Interviewer: The target is a bacterial DUF721 domain-containing protein, with this sequence: MSNKARSGRFRTLGEAAKNLLDARLGSKLKDYEAVQAWPDAAGPKIASRCVALGIKSDILYVTVPTKVWFTELKALKKKLILNVNQRVGREVIKDIKFITGSSKRKQ

The starting binder is a nanobody: DVQLQASGGGSVQAGGSLRLSCVASQNIYDFPFVGWYRQVPGSQRERVALIAGNEIDYAGSVEGRFTISRDNAKNSIYLQMNNLKPEDSAVYYCRALDDEAYWGQGTQVTVSS

The predicted pose of the binder on its target:
């Protein structure tokens, strides 16, 4: 029986559970930080109409009001990724996906 | 309504420069997007240069050669086009986008070898 299978395995399972918890808390922190950084990263003219929803697999999901906005923002994706990460102070996203929505604010 | 008037087009030889101007009838400094587009007959309009908030983006084919700028006091958007190539020949349009898109009338740019 290997040393890993005895008390080491129970300690290893405890370490695995702690590592999973730490990874989940880290994922929640990245999500919070990216969403909070979005308005300043995009600026008020864009952020007033494009809402950051959160991170999945290092991708920030952001709503856009129309297909025309989607087209324009897609061209800015690389710069917006850099702006979000710069405001957080570390790389928390690798990509942004824009989701077209129908929600409109008072016009 | 916002009316946009583009001007500054013309004919030049390859390697030459042109400066396009677009004057708005109203204040457009709060518009989220302002930019320049171009179209050759039989093709869709393609974006050339965009100011989006505080960011600027260029089509890859013009990056390093074209510069978009804005003068809020004059309600104007500019496109400085350097090292022009025959492939840049097109009708150039300015656009301001908020909830609605406002297009200028085109100005022809023709680049000959």
């Amino acid at each position: 029986m290997s040393n890993k299978a005895r008390s080491g395995r129970f300690r290893t399972l405890g370490e695995a559970a702690k590592n999973l918890l730490d990874a989940r808390l880290g994922s929640k922190l990245k999500d919070y930080e990216a969403v909070q950084a979005w308005p300043d990263a995009a600026g008020p003219k864009i952020a007033s109409r494009c809402v950051a929803l959160g991170i999945k697999s290092d991708i920030l999901y952001v709503t856009v009001p129309t297909k025309v906005w989607f087209t324009e923002l897609k061209a800015l994706k690389k710069k917006l990724i850099l702006n979000v990460n710069q405001r957080v102070g570390r790389e928390v996203i690798k990509d942004i996906k824009f989701i077209t929505g129908s929600s409109k604010r008072k016009q | 309504d916002v009316q946009l008037q583009a001007s500054g087009g013309g004919s030049v030889q390859a390697g030459g420069s042109l400066r396009l101007s677009c004057v708005a009838s109203q204040n457009i400094y709060d518009f989220p997007f302002v930019g320049w587009y171009r179209q050759v007959p039989g093709s869709q309009r393609e974006r050339v240069a965009l100011i989006a908030g505080n960011e600027i983006d260029y089509a890859g084919s013009v990056e390093g050669r074209f510069t978009i700028s804005r003068d809020n006091a004059k309600n104007s958007i500019y496109l400085q086009m350097n090292n022009l190539k025959p492939e840049d020949s097109a009708v150039y349009y300015c656009r301001a986008l908020d909830d609605e898109a406002y297009w200028g009338q085109g100005t022809q740019v023709t680049v000959s070898s």

Designer: Every structure and outcome here comes from comparing computed predictions, and none is measured.

Interviewer: Numbering straight along each chain, the first replacement is F33I, in the binder's CDR1 loop. How does it do?

Designer: It ranks far worse than the starting design, which remains the reference. The binder's Phe33 rests against the target's Trp69, Glu72 and Leu73, and with isoleucine no reliable binding arrangement is predicted. A branched side chain probably cannot cover that surface as a flat ring does.

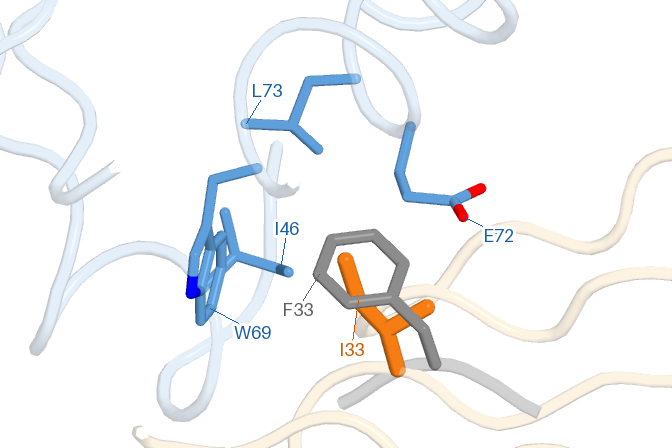
F33I beside target Ile46, Trp69, Glu72 and Leu73, with the old side chain gray, the new one orange and target residues blue. Here and below, any dashes link polar atoms that lie close in one sampled model; some don't hold up in repeat predictions, and the text doesn't count them.

Interviewer: What about leucine there, F33L?

Designer: That is also a large predicted loss, and the binder's placement becomes uncertain. Leucine branches farther from the backbone than isoleucine and is similarly hydrophobic, so hydrophobicity alone seems insufficient beside the target's Trp69 and Leu73.

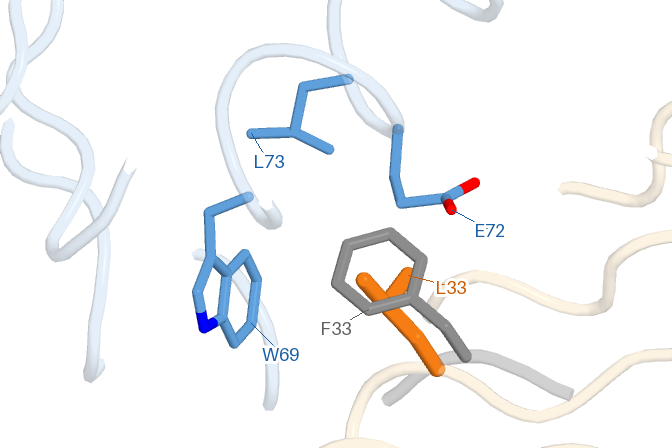
F33L with target Trp69, Glu72 and Leu73.

Interviewer: In CDR3, what does D98Y do?

Designer: The ranking hardly moves, so Asp98 stays. The aspartate forms a salt bridge with the target's Arg49, whereas the tyrosine has a backbone hydrogen bond to the target's Trp69. One interaction may roughly make up for the other.

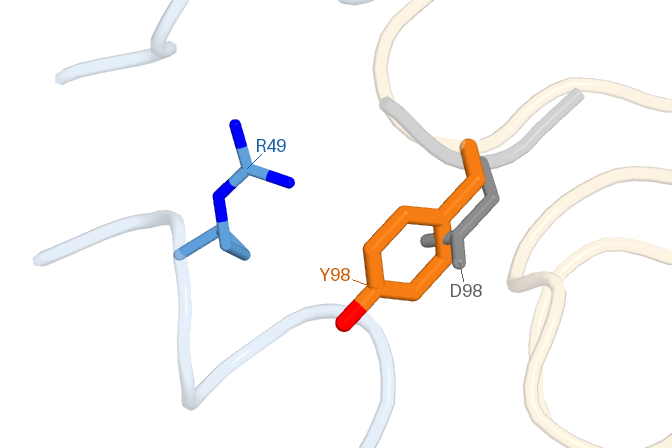
D98Y with target Arg49.

Interviewer: And I56V, in CDR2?

Designer: It ranks level with the reference and is not kept. Either residue makes a backbone hydrogen bond to the target's Lys79, which plausibly explains why trimming the side chain matters so little.

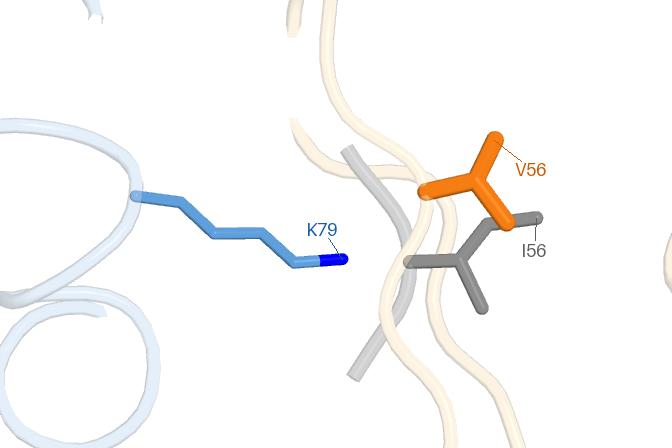
I56V beside target Lys79.

Interviewer: How does F33Y compare with the reference?

Designer: It ranks much worse. Tyrosine retains the ring that meets the target's Trp69, Glu72 and Leu73, yet no dependable complex emerges. Its only addition is a hydroxyl, so I infer that the site lacks either room or a suitable partner for that polar group.

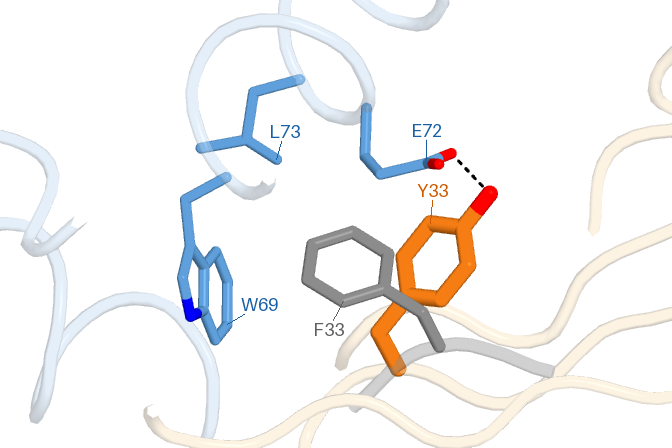
F33Y with target Trp69, Glu72 and Leu73.

Interviewer: What happens with A52I, in CDR2?

Designer: The predicted loss is large. The binder's Ala52 sets its methyl group against the target's Leu76, while the isoleucine design cannot be placed with confidence. The surfaces may lie too close here to admit a bigger side chain.

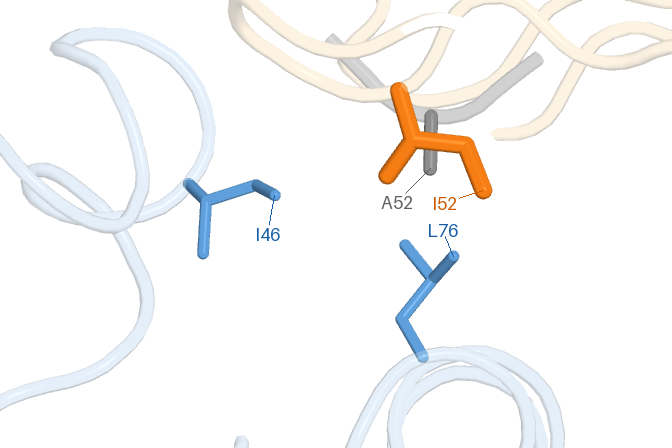
A52I near target Ile46 and Leu76.

Interviewer: Back in CDR1, how does P32Y fare?

Designer: Far worse than the reference. The binder's Pro32 lies against the target's Lys45 and Trp69, and proline rings often pair well with aromatic faces. Tyrosine leaves the docking unresolved, perhaps because it is too bulky for that space.

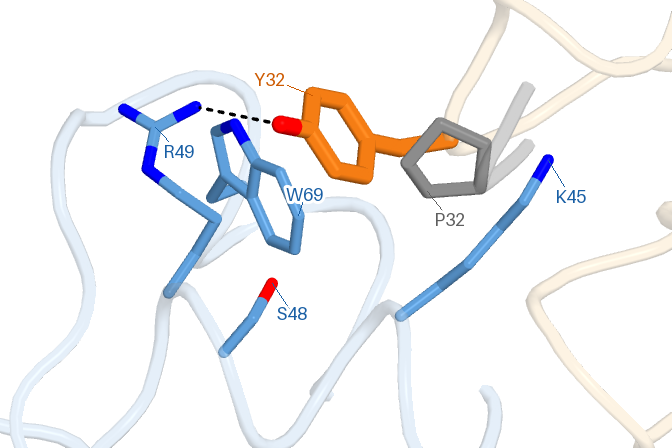
P32Y among target Lys45, Ser48, Arg49 and Trp69.

Interviewer: What about Y29S, in the same loop?

Designer: There is no appreciable change, and Tyr29 is retained. Its backbone hydrogen bond to the target's Lys45 dwindles to a glancing contact with serine. The binder's Asp98 also loses its salt bridge to target Arg49, but binder Arg70 no longer sits near the similarly charged Lys45. Those effects may offset each other.

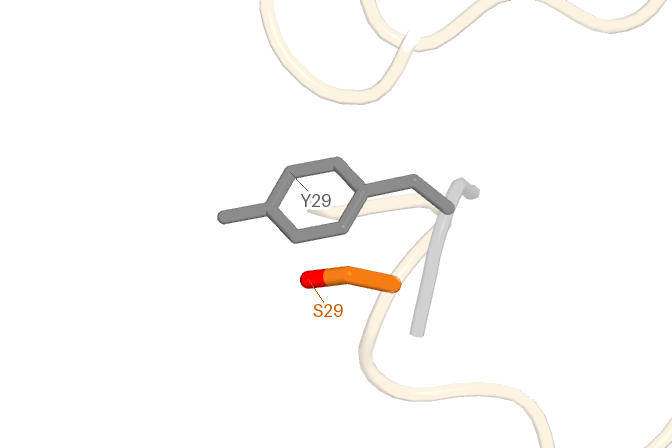
Y29S, with no target residue near enough to be drawn.

Interviewer: And V34L, also in CDR1?

Designer: That design ranks better and becomes the reference. Neither valine nor leucine touches the target consistently, and elsewhere the binder's Glu55 stops resting against target Lys79, so the contacts do not explain the gain. Leucine might support the loop carrying Phe33 differently, but that is conjecture.

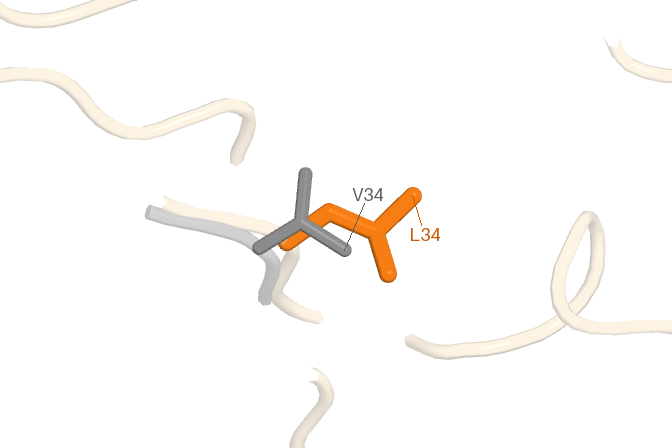
V34L, with no target residue within drawing range.

Interviewer: With Leu34 in place, what does P32G do?

Designer: It brings a large predicted loss. Where proline meets the target's Lys45 and Trp69, glycine only grazes Trp69. Having no side chain, glycine offers less surface and allows more backbone motion, and either could be costly.

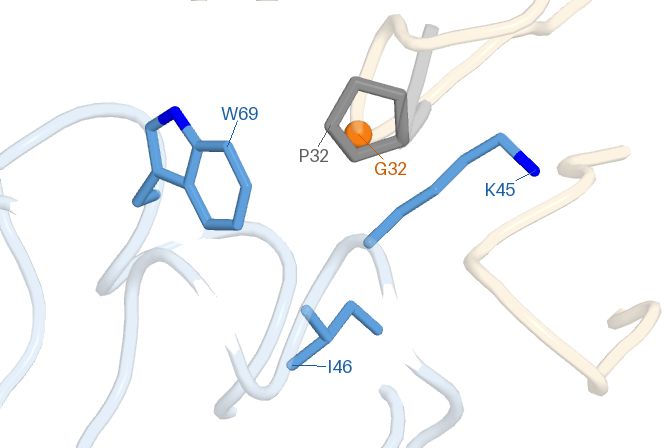
P32G with target Lys45, Ile46 and Trp69.

Interviewer: How about R95K, at the base of CDR3?

Designer: It ranks worse, so arginine stays. The binder's Arg95 both lies against the target's Glu72 and forms a salt bridge with it. Lysine keeps the bridge without the close packing, and a new contact between binder Leu50 and target Leu76 does not rescue the design. Arginine's broad, flat tip seems to offer something beyond charge.

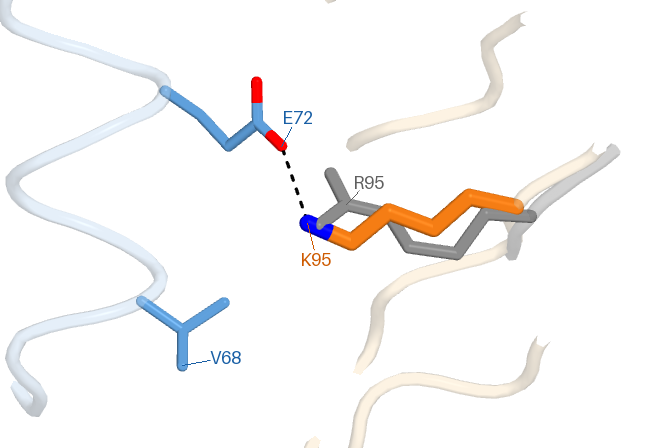
R95K beside target Val68 and Glu72.

Interviewer: What is the result for A52L?

Designer: The design ranks far worse. Alanine's contact with the target's Leu76 gives way to a complex with no trustworthy arrangement. Since leucine and isoleucine both fail here, size is a likelier cause than where the side chain branches.

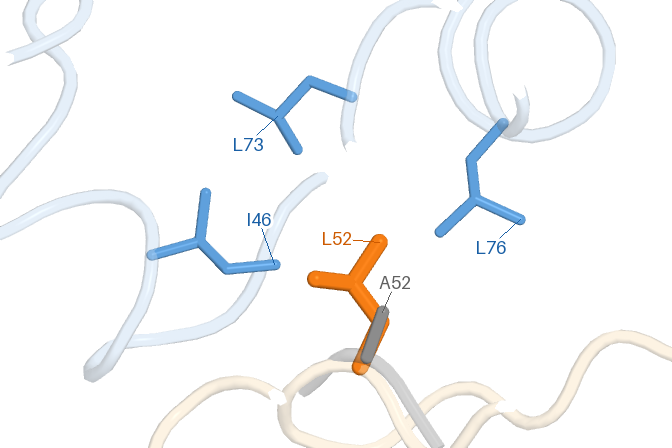
A52L near target Ile46, Leu73 and Leu76.

Interviewer: And alanine at binder position 32, P32A?

Designer: It comes out about even and is not adopted. Alanine holds on to the target's Trp69 but not Lys45. Target Leu76 meets binder Leu50 instead of Ala52, and binder Arg70 is no longer close to Lys45. A small side chain that reaches Trp69 may be enough, even without proline's rigidity.

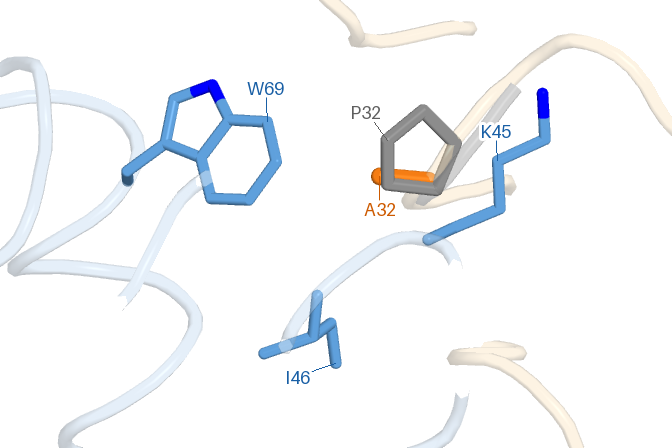
P32A with target Lys45, Ile46 and Trp69.

Interviewer: What does F33V give?

Designer: A large predicted loss. In this reference, the binder's Phe33 touches the target's Ile46 as well as Trp69, Glu72 and Leu73, whereas valine yields no convincing placement. It is probably too short to span those residues, and the results together suggest a site closely matched to phenylalanine.

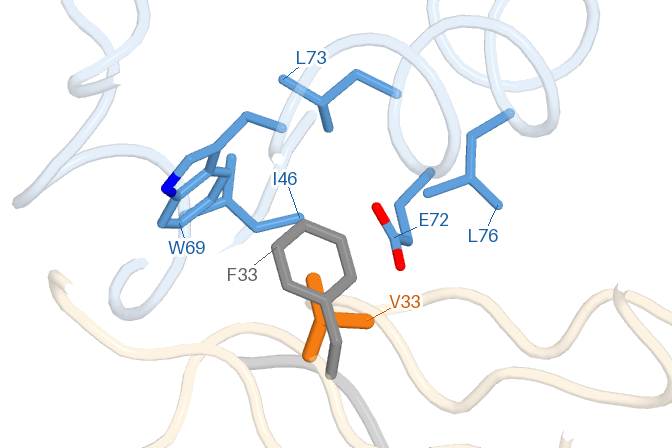
F33V among target Ile46, Trp69, Glu72, Leu73 and Leu76.

Interviewer: How does P32Y do now that the binder carries Leu34?

Designer: Again it ranks much worse. This time tyrosine does settle against the target's Lys45 and Trp69, as proline does, and also reaches Arg49. Binder Tyr29 gains packing with Lys45, and binder Leu50 takes over from Ala52 at target Leu76. These contacts do not account for the loss, though accommodating the large ring may strain the fit.

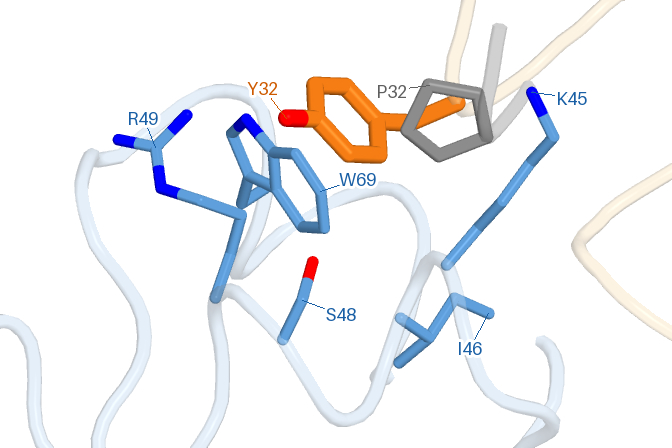
P32Y with target Lys45, Ile46, Ser48, Arg49 and Trp69.

Interviewer: In CDR2, what comes of D57Y?

Designer: A predicted gain, making this the new reference. The binder's Asp57 touches the target's Leu76 and forms a salt bridge with Lys79, while tyrosine lies against target Ala75 instead. The binder's framework residue Arg47 now also meets Ala75 and hydrogen bonds to the backbone of target Thr71, and binder Glu55 regains its contact with Lys79. Alanine leaves room on a helix surface for a broad ring, and the adjusted fit may outweigh the lost charge pair.

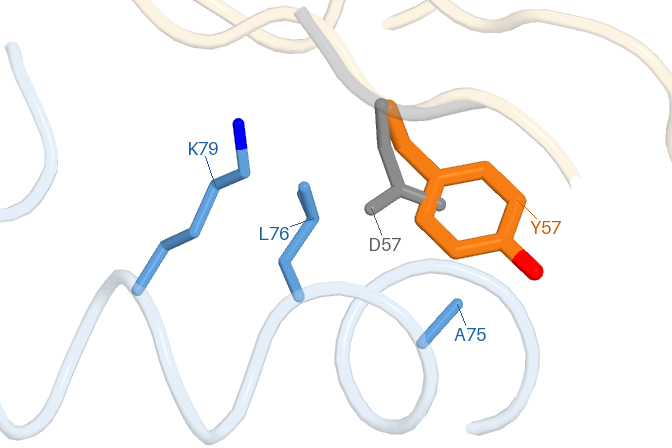
D57Y beside target Ala75, Leu76 and Lys79.

Interviewer: With Leu34 and Tyr57 carried along, what about E55L in that loop?

Designer: It ranks better and is kept. The binder's Glu55 leans on the target's Lys79 and hydrogen bonds to Asn83, whereas leucine nestles against target Leu76 and Leu80. Those sit about a helical turn apart and form a nonpolar patch, which likely suits leucine better than a charged group. Meanwhile, binder Ala52 loses touch with Leu76, and binder Arg70 is no longer near target Lys45, which may ease some repulsion.

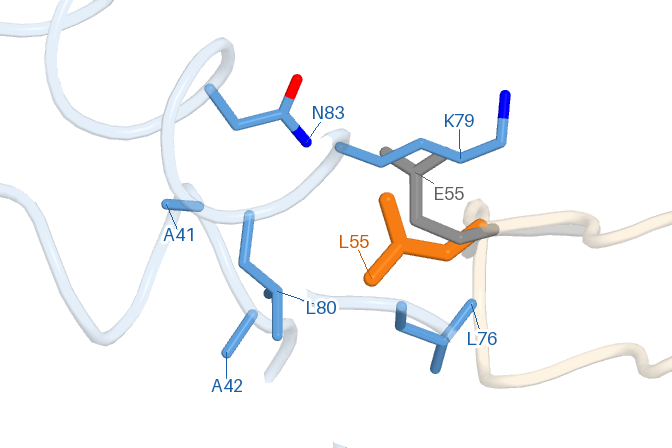
E55L among target Ala41, Ala42, Leu76, Lys79, Leu80 and Asn83.

Interviewer: How does P32A compare with this reference?

Designer: The ranking is essentially unchanged, so Pro32 remains. Alanine again keeps the target's Trp69 and gives up Lys45. Binder Tyr29 loses its backbone hydrogen bond to Lys45, and binder Arg95 its close packing with target Glu72. That packing also disappears with R95K, so its loss alone may not explain why lysine ranks worse.

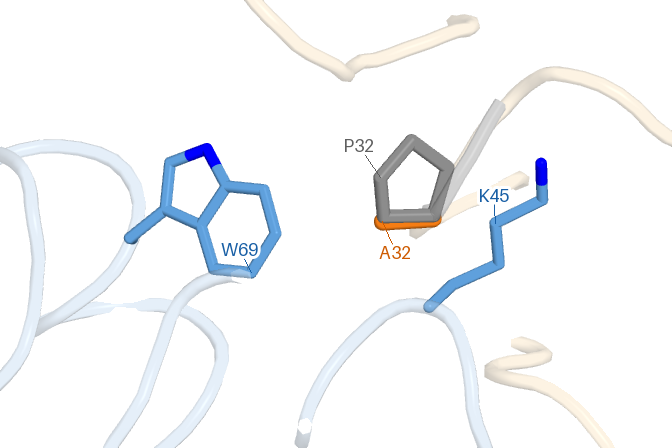
P32A beside target Lys45 and Trp69.

Interviewer: Which design is best overall?

Designer: The one combining V34L, D57Y and E55L. It ranks far better than the start, and its interface is predicted with confidence. Its sequence is: DVQLQASGGGSVQAGGSLRLSCVASQNIYDFPFLGWYRQVPGSQRERVALIAGNLIYYAGSVEGRFTISRDNAKNSIYLQMNNLKPEDSAVYYCRALDDEAYWGQGTQVTVSS

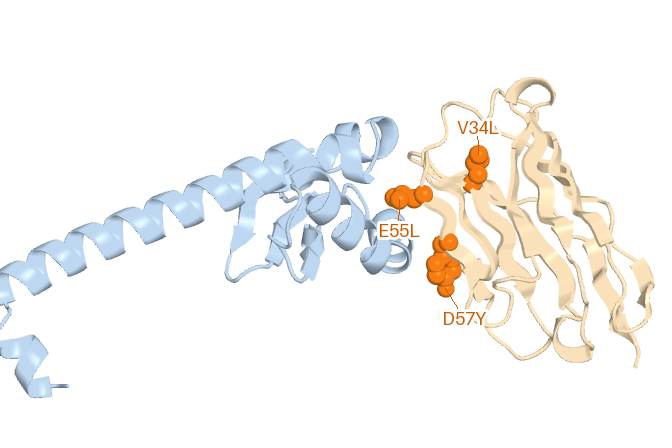
The whole final complex, with the target pale blue, the binder pale orange and the side chains changed by V34L, E55L and D57Y as orange spheres.

Interviewer: So what does this target want from a binder?

Designer: The predictions favor a close fit around the target's Trp69, Glu72 and Leu73. That means phenylalanine at binder position 33, and a compact side chain, proline or alanine, at 32. They also favor polar partners around target Glu72, which receives salt bridges from binder Arg47 and Arg95 and a hydrogen bond from Tyr37, although only Arg95 is tested by a replacement. In CDR3, Leu97 covers target Val68 and Trp69, and Asp99 pairs with target Arg49, both likewise untested.

Farther along the target helix, nonpolar contact is preferred to the original acidic side chains, with binder Tyr57 over Ala75 and binder Leu55 against Leu76 and Leu80. Leucine is favored at binder position 34 despite having no steady target contact, while positions 29, 56 and 98 tolerate the replacements tried without gaining from them.

In the binder, the predictions argue against aliphatic residues or tyrosine at 33, glycine or tyrosine at 32, lysine at 95, and leucine or isoleucine in place of the small alanine at 52.